The starting nanobody covered a surface of the Mammaliicoccus nucleoside triphosphatase YtkD made of several loops and the neighboring strands and helices, where exposed hydrophobic side chains lay among charged ones. The structures and binding outcomes reported here were all computed, and none was measured.

Target sequence: MRYKDPYGLNVDLEYKERDDVQKAKHVLGIPIYKENYVLTHHKIRGIEFPGGKVEYNETNKEAIERELYEETGAIAKEITFIASYIVHDEIPFDKDVYFIEIDSIEEKDEYYETYGPIIVKNIDDVMEQKKSFLLKDKAILKCVERVNKLGFLK

Starting nanobody: QVQLQESGGGSVQAGGSLKLSCAASGRTYRIALTGWFRQAPGQDREFVATIDAGGATNYADSVKGRFTISRDNAKNTGYLQMNSLKPEDTAVYYCAAARPYSDDFDDDFAYWGQGTQVTVSS

This is the structural model for those sequences.
């Protein structure tokens, strides 16, 4: 799927099979716990899905599992690769997207870059003025639609 | 491709107010998030506030309730209203702007102004 974002950048979004190659430099998770989305409240950006940059010495699945725990205290039961996208800026930006089934959520003493987890039934339950620009991103919202179409939410 | 210019800095006594401005020029339609950071001598740069294109805001705990970030889309200008200023608010204040896909602090803010000095006297 190819489109131009509201900022004039070309985006290529590709739906992936679970065993497809996972080499993007950034990762994002769509975590589900008891039929609710598990979001995070980033201190600078607002309410969004957990994610971030892949560090050296880890796989992309290890990266999203780490980011999920750091930002929300959530512990994954299963992590499934579902999509990848690239934003064609002067330096291309790419992201691998995962559906995450959550086993449990630990209450942590500190979440560092975030205020911790935000649990919602629907994305639209988040106040518009608290949504990160990432939570309004078309590629990310298309990935949420894929999670729904694959029947992960029921 | 985006240039940011701060103004409105200066000296004020504790309890006073200042309003900073950040004028943006160039490819301003590529800005998802505008923010203010500050740096006191010998300290790391510290987040102050952000506002996105849709008006969503975030504040550091140290300034919440005292500072208000806003924007004027017609003028491509952001503002930081700073009230109840304290000596610890003394710093160089930087305007910064993030790309629409940024998800990492080191890469989040691609564009920075030169800074404006704020000095708060006891």
């Amino acid at each position: 799927m190819r489109y131009k974002d509201p900022y004039g950048l070309n985006v290529d979004l590709e739906y992936k099979e679970r065993d497809d190659v996972q080499k993007a430099k950034h990762v994002l998770g769509i975590p589900i716990y008891k039929e609710n989305y598990v979001l995070t409240h980033h201190k600078i950006r607002g309410i969004e899905f957990p994610g971030g940059k892949v560090e050296y010495n880890e796989t992309n699945k290890e990266a999203i599992e780490r980011e999920l725990y750091e930002e929300t205290g959530a512990i994954a039961k299963e992590i499934t690769f579902i999509a990848s996208y690239i934003v064609h800026d002067e330096i291309p930006f790419d992201k691998d997207v995962y559906f995450i089934e959550i086993d449990s959520i630990e209450e942590k003493d500190e979440y560092y870059e975030t205020y911790g987890p935000i649990i919602v039934k629907n994305i639209d339950d988040v106040m518009e003025q608290k949504k990160s620009f990432l939570l309004k991103d078309k590629a990310i919202l298309k990935c949420v639609e894929r999670v729904n179409k694959l029947g992960f939410l029921k | 491709q985006v240039q940011l210019q701060e103004s409105g800095g200066g000296s004020v006594q504790a309890g006073g107010s200042l309003k900073l401005s950040c004028a943006a020029s160039g490819r301003t339609y590529r800005i998802a998030l505008t923010g203010w950071f500050r740096q006191a001598p010998g300290q790391d740069r510290e987040f102050v506030a952000t506002i996105d294109a849709g008006g969503a805001t975030n504040y550091a705990d140290s300034v919440k309730g005292r500072f208000t970030i806003s924007r004027d889309n017609a003028k491509n200008t952001g503002y930081l209203q700073m009230n109840s200023l304290k000596p610890e608010d003394t710093a160089v204040y930087y305007c910064a702007a993030a790309r629409p896909y940024s998800d990492d602090f080191d890469d989040d803010f691609a564009y920075w102004g030169q800074g404006t000095q704020v000095t708060v006297s006891s």

Residues are numbered sequentially along each chain, without an antibody numbering scheme. All mutations were in the binder, and target residues are identified as such. Each mutant was built on and compared with the reference, the best design up to that point.

## Mutant 1: N58V

Asn58 in CDR2 lay against target Ile44 and hydrogen-bonded to its backbone. With N58V, the complex was predicted to be less stable. Valine kept the nonpolar contact but could not form the hydrogen bond, which probably explained the decline.

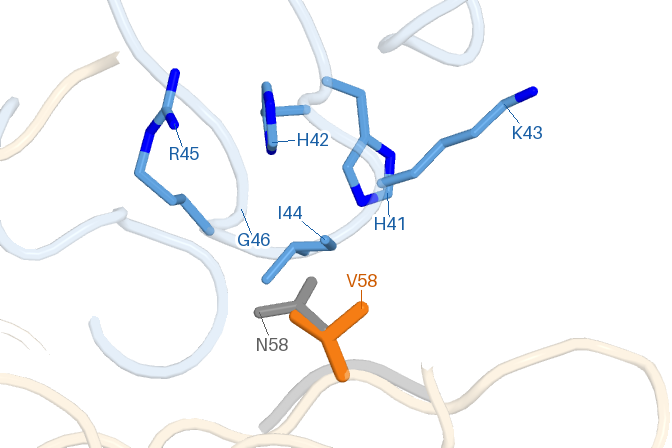
N58V near target Ile44 and Arg45, with the old side chain gray, the new one orange and target residues blue. The close-ups each come from a single predicted structure, whose polar contacts are dashed; the text follows the consensus of the predictions, so the two can differ.

## Mutant 2: L33I

Leu33 in CDR1 rested on target Phe133. Predicted affinity after L33I fell below that of the reference. Isoleucine touched target Arg45 as well as Phe133, but binder contacts with target Tyr7, Asp89 and Glu90 were rearranged or lost. Branching nearer the backbone may have fitted poorly here.

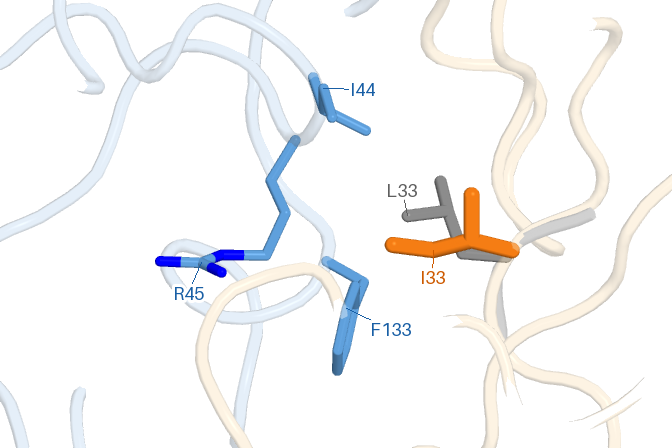
L33I with target Ile44, Arg45 and Phe133.

## Mutant 3: N58D

N58D put a carboxylate in place of the amide that bonded to the backbone of target Ile44. Predicted binding moved sharply downward, and no reliable pose emerged. Aspartate matches asparagine in size but is charged and cannot donate a hydrogen bond, suggesting that the site needed a neutral donor.

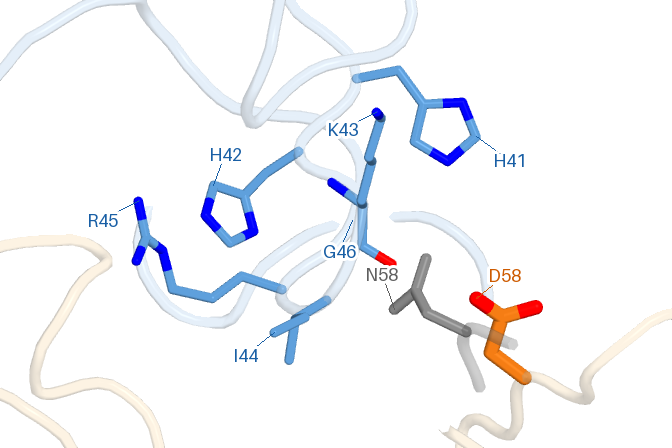
N58D beside the target segment from His41 to Gly46.

## Mutant 4: T57H

Thr57 in CDR2 only grazed target Gln129 and Lys130. T57H was predicted to be beneficial and became the reference. His57 formed a backbone-to-backbone hydrogen bond with target Gln129, while binder Arg30 and Ala32 gained contacts with target Tyr7. Since the new bond used main-chain atoms, histidine probably helped indirectly, by positioning the loop.

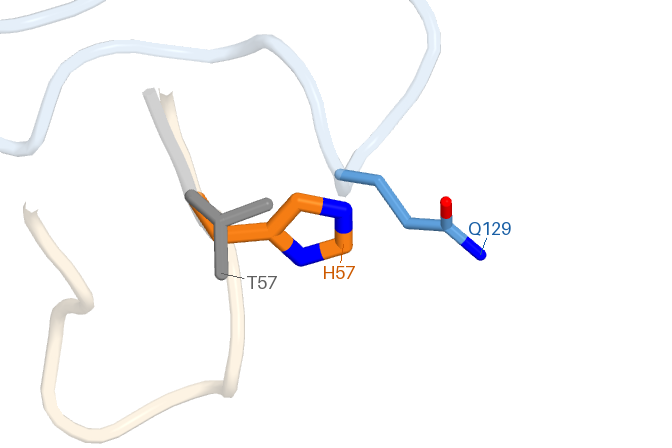
T57H next to target Gln129.

## Mutant 5: A32K/Y59D

Ala32 in CDR1 touched target Tyr7 and Phe133, and Tyr59 in CDR2 brushed target Tyr115. The computed outcome of A32K/Y59D was a large decline in binding. Lys32 retained both aromatic neighbors, Asp59 made no lasting contact, and the pose shifted. Crowding by lysine was plausible, but the two mutations could not be separated.

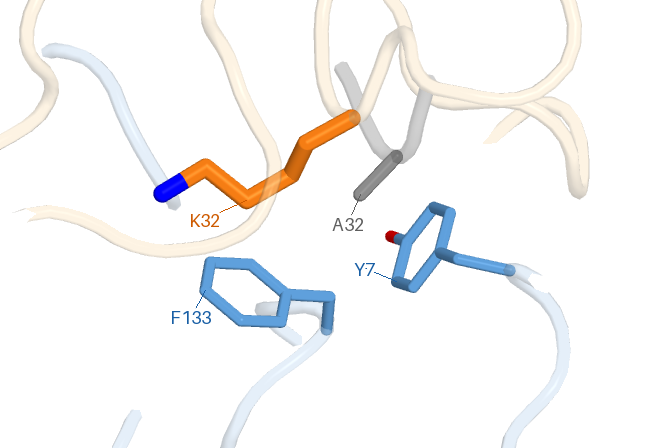
A32K with target Tyr7 and Phe133.

## Mutant 6: N58V

N58V was tried again, now alongside His57, replacing the asparagine bonded to target Ile44. This variant was dropped, with weaker predicted binding. Valine again kept the contact without the hydrogen bond, supporting the earlier interpretation.

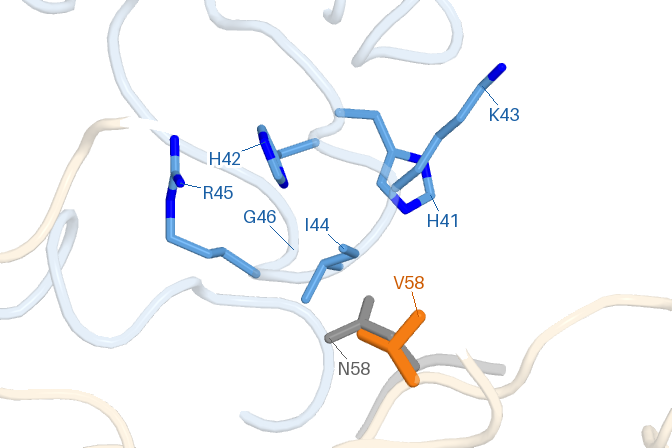
N58V beside target residues His41 to Gly46.

## Mutant 7: N58G/Y101P

N58G/Y101P removed the amide at target Ile44 and a CDR3 ring that contacted target Leu9, Val87 and Phe93 and hydrogen-bonded to target Asp89. The complex was predicted to be far less stable, and no pose could be assigned with confidence. Either lost side chain, or altered backbone flexibility, could have been responsible.

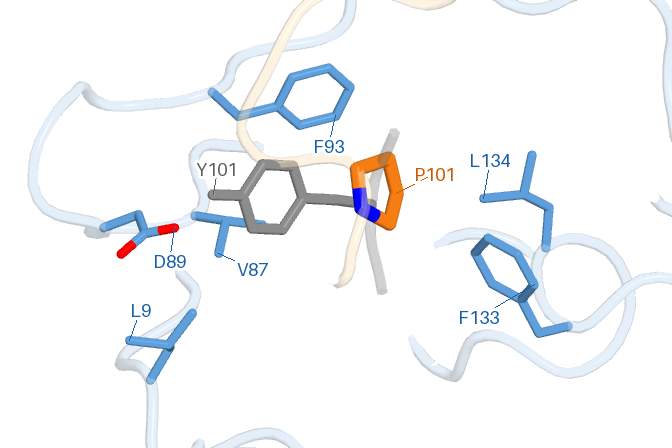
Y101P with target Leu9, Val87, Asp89 and Phe93.

## Mutant 8: A32W

A32W enlarged the alanine lying against target Tyr7 and Phe133. Modelled affinity stood far below that of the reference. Tryptophan also reached target Arg45, but binder Arg30 lost its hold on target Tyr7 and Leu9. The bulky ring probably displaced CDR1, consistent with the lysine result.

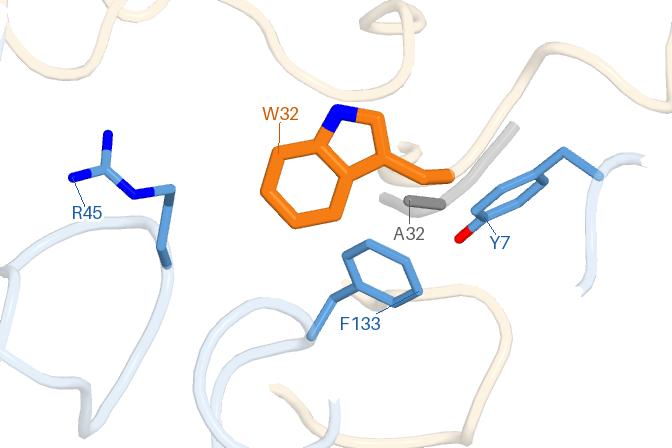
A32W among target Tyr7, Arg45 and Phe133.

## Mutant 9: N58F/Y101M

N58F/Y101M gave hydrophobic replacements to the residues bonded to target Ile44 and Asp89. The predicted direction of binding was downward. Phe58 met target Arg45, Gly46 and Lys130, while Met101 kept target Val87 and Phe93 and added Tyr85 and Asp137. These contacts apparently did not offset the lost hydrogen bonds, although neither mutation was isolated.

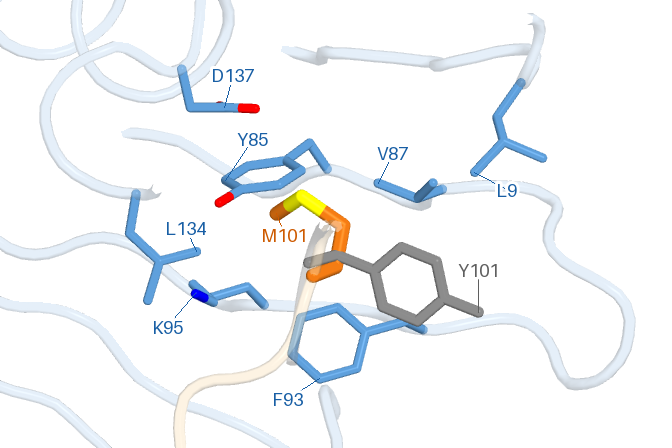
Y101M with target Tyr85, Val87, Phe93 and Asp137.

## Mutant 10: L33P

In the reference, Leu33 contacted target Arg45 and Phe133. L33P was predicted to be strongly detrimental and gave no dependable pose. Proline lacks both leucine's reach and a backbone NH, so it may have distorted the end of CDR1.

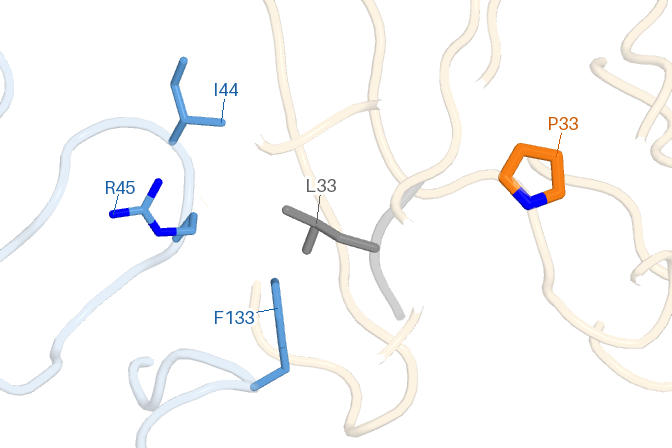
L33P laid onto the earlier design's pose, with target Ile44, Arg45 and Phe133.

## Mutant 11: F109L

F109L shortened a CDR3 side chain that leaned on target Ile44. The result was a decline in predicted binding. Leucine made no persistent target contact, suggesting that the larger ring was needed to reach the isoleucine.

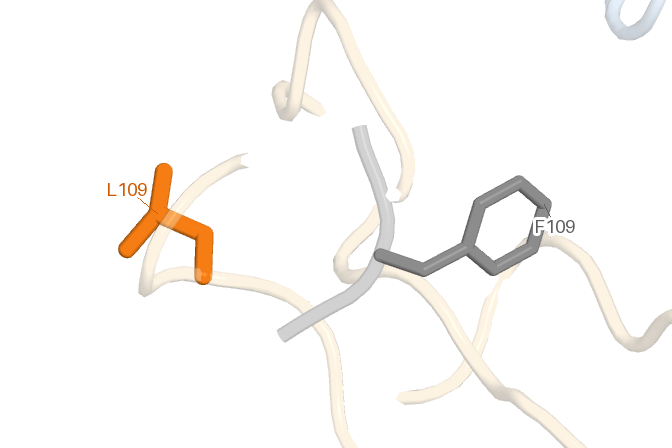
F109L with the old binder laid onto the new pose and no target residue close enough to draw.

## Mutant 12: L33V

L33V trimmed the leucine touching target Arg45 and Phe133. The variant was discarded, as it was predicted to bind much more weakly. Valine reached only target Phe133, and binder Arg30 lost its hydrogen bond to target Tyr7. Together with isoleucine and proline, this suggested that leucine's shape mattered beyond its hydrophobicity.

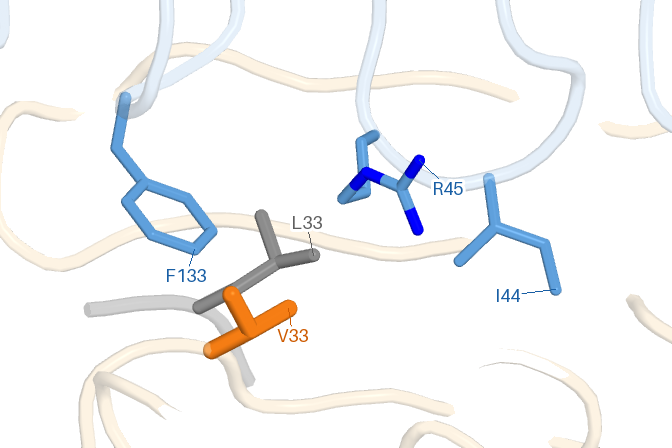
L33V near target Ile44, Arg45 and Phe133.

## Mutant 13: R30L/F105H

Arg30 in CDR1 contacted target Tyr7 and Leu9, bonded to the Tyr7 backbone and formed a salt bridge with target Asp89. Phe105 in CDR3 had no regular partner. With R30L/F105H, the modelled complex was less stable. Leu30 kept only target Leu9, and His105 touched target Glu113. Losing arginine's polar interactions was a likely but unisolated cause.

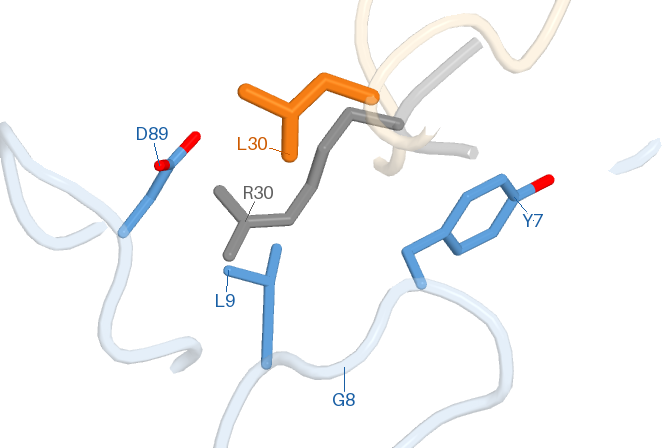
R30L with target Tyr7, Leu9 and Asp89.

## Mutant 14: R30I/T50F

R30I/T50F replaced the same arginine and a CDR2 threonine hydrogen-bonded to the backbone of target Ile44. Predicted affinity lay far below that of the reference. Ile30 touched only target Tyr7. Phe50 met target Ile44 and Arg45, while binder Asn58 lost its nonpolar contact with Ile44. Both mutations removed polar bonds, and either may have contributed.

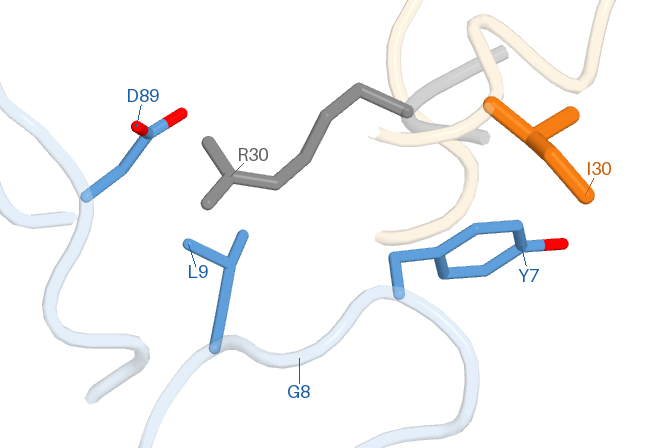
R30I near target Tyr7, Leu9 and Asp89.

## Mutant 15: Y29S/D103I

Tyr29 in CDR1 rested on target Tyr7. Asp103 in CDR3 hydrogen-bonded to target His26 and formed a salt bridge with target Lys95. For Y29S/D103I, predicted binding moved upward, and both mutations entered the reference. Ser29 scarcely reached target Tyr7, Ile103 lay against target His26, and binder Tyr101 switched its hydrogen bond from target Asp89 to Asp5. Avoiding burial of a charge may have helped, but the contacts did not clearly explain the gain or credit either mutation.

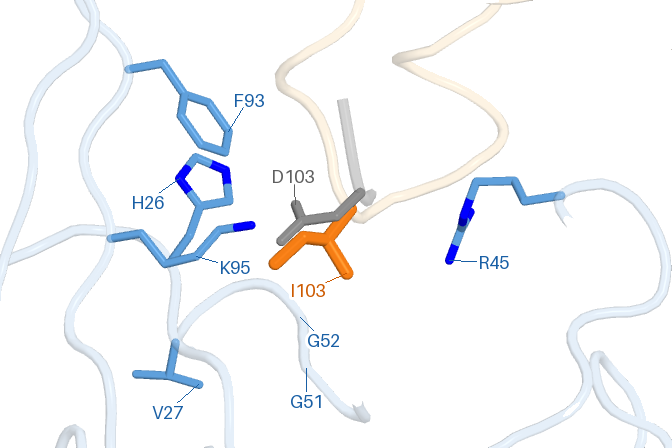
D103I with target His26, Phe93 and Lys95.

## Mutant 16: A56S

Ala56 in CDR2 touched target Gln129. A56S was neutral for predicted binding and was not retained. Serine kept that contact and hydrogen-bonded to target Lys136 and the backbones of target Glu128 and Lys131. These bonds perhaps only replaced bonds to water.

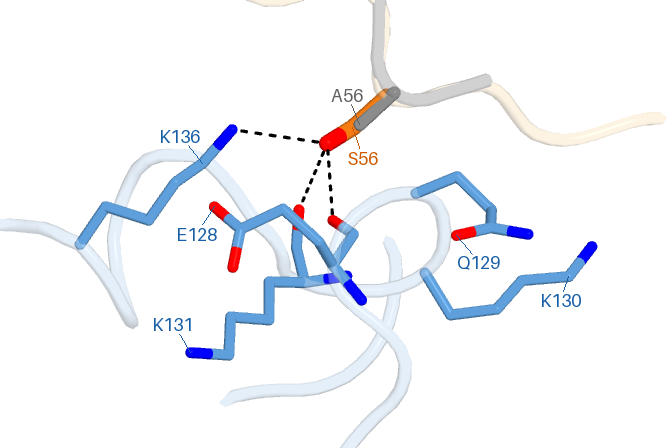
A56S with target Glu128, Gln129, Lys131 and Lys136.

## Mutant 17: A98M

Ala98 in CDR3 had no consistent target contact. A98M brought an improvement in predicted binding and became the reference. Methionine reached target Arg45 and Phe133, while binder Leu33 traded Phe133 for Arg45. The flexible, nonpolar chain probably filled space that alanine had left empty.

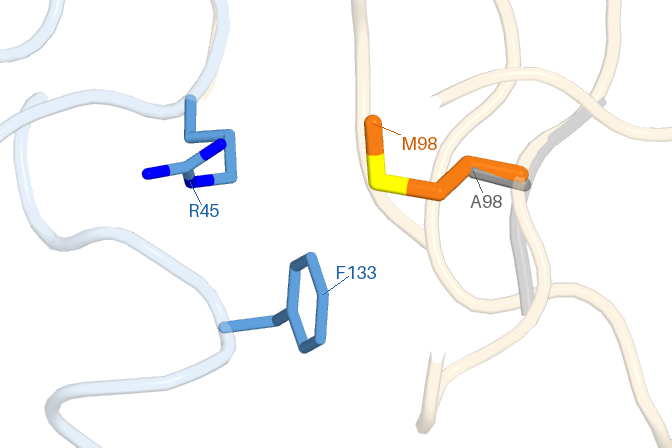
A98M with target Arg45 and Phe133.

## Mutant 18: P100L

Pro100 in CDR3 sat against target Tyr7. The P100L variant was rejected, with far weaker predicted binding. Leucine added target Phe133, but binder Arg30 lost its contacts with target Tyr7 and Leu9. As with Trp32, extra bulk here probably disturbed CDR1, and proline's rigidity may also have mattered.

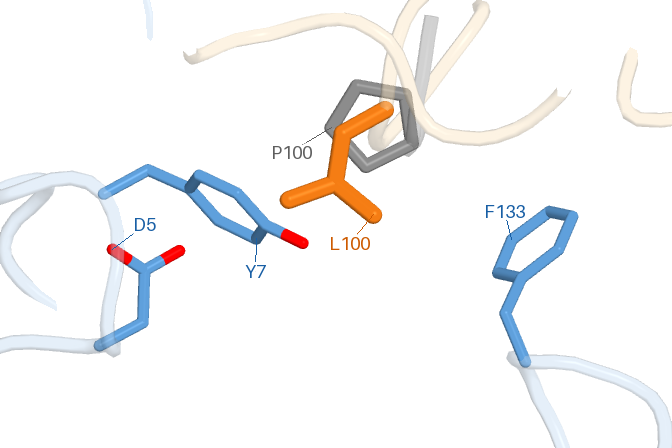
P100L with target Asp5, Tyr7 and Phe133.

## The resulting design

The best design carried Y29S/T57H/A98M/D103I. It was predicted to bind far better than the starting nanobody, and its interface was modelled with confidence.

Final nanobody: QVQLQESGGGSVQAGGSLKLSCAASGRTSRIALTGWFRQAPGQDREFVATIDAGGAHNYADSVKGRFTISRDNAKNTGYLQMNSLKPEDTAVYYCAAMRPYSIDFDDDFAYWGQGTQVTVSS

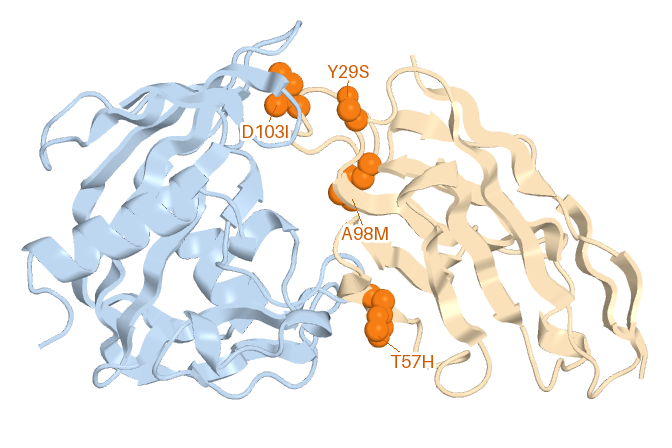
The final complex, with the target pale blue, the binder pale orange and side chains that differ from the start as orange spheres.

## What the predictions favored

Around target Ile44, the predictions favored a neutral amide at binder position 58 and an aromatic ring at 109, with Thr50 also bonding to the target backbone. Around target Arg45 and Phe133, they favored leucine at 33 and a long, nonpolar methionine at 98. Histidine was preferred to threonine at 57, beside target Gln129.

Near target Tyr7, compact Ala32 and Pro100 were favored, apparently because they let Arg30 engage that residue while pairing with target Asp89. Tyr101 covered target Leu9, Val87 and Phe93, and Ile103 also ended up against Phe93. The evidence for positions 29, 30, 50, 101 and 103 came only from double mutants. Binder Asp52 and Asp108 kept their salt bridges to target Lys136 and Arg45 but were not tested.

The predictions argued against bulk at 32 or 100, β-branched residues or proline at 33, and an acidic or nonpolar side chain at 58. Added contacts alone did not ensure better predicted binding, especially when established ones were lost.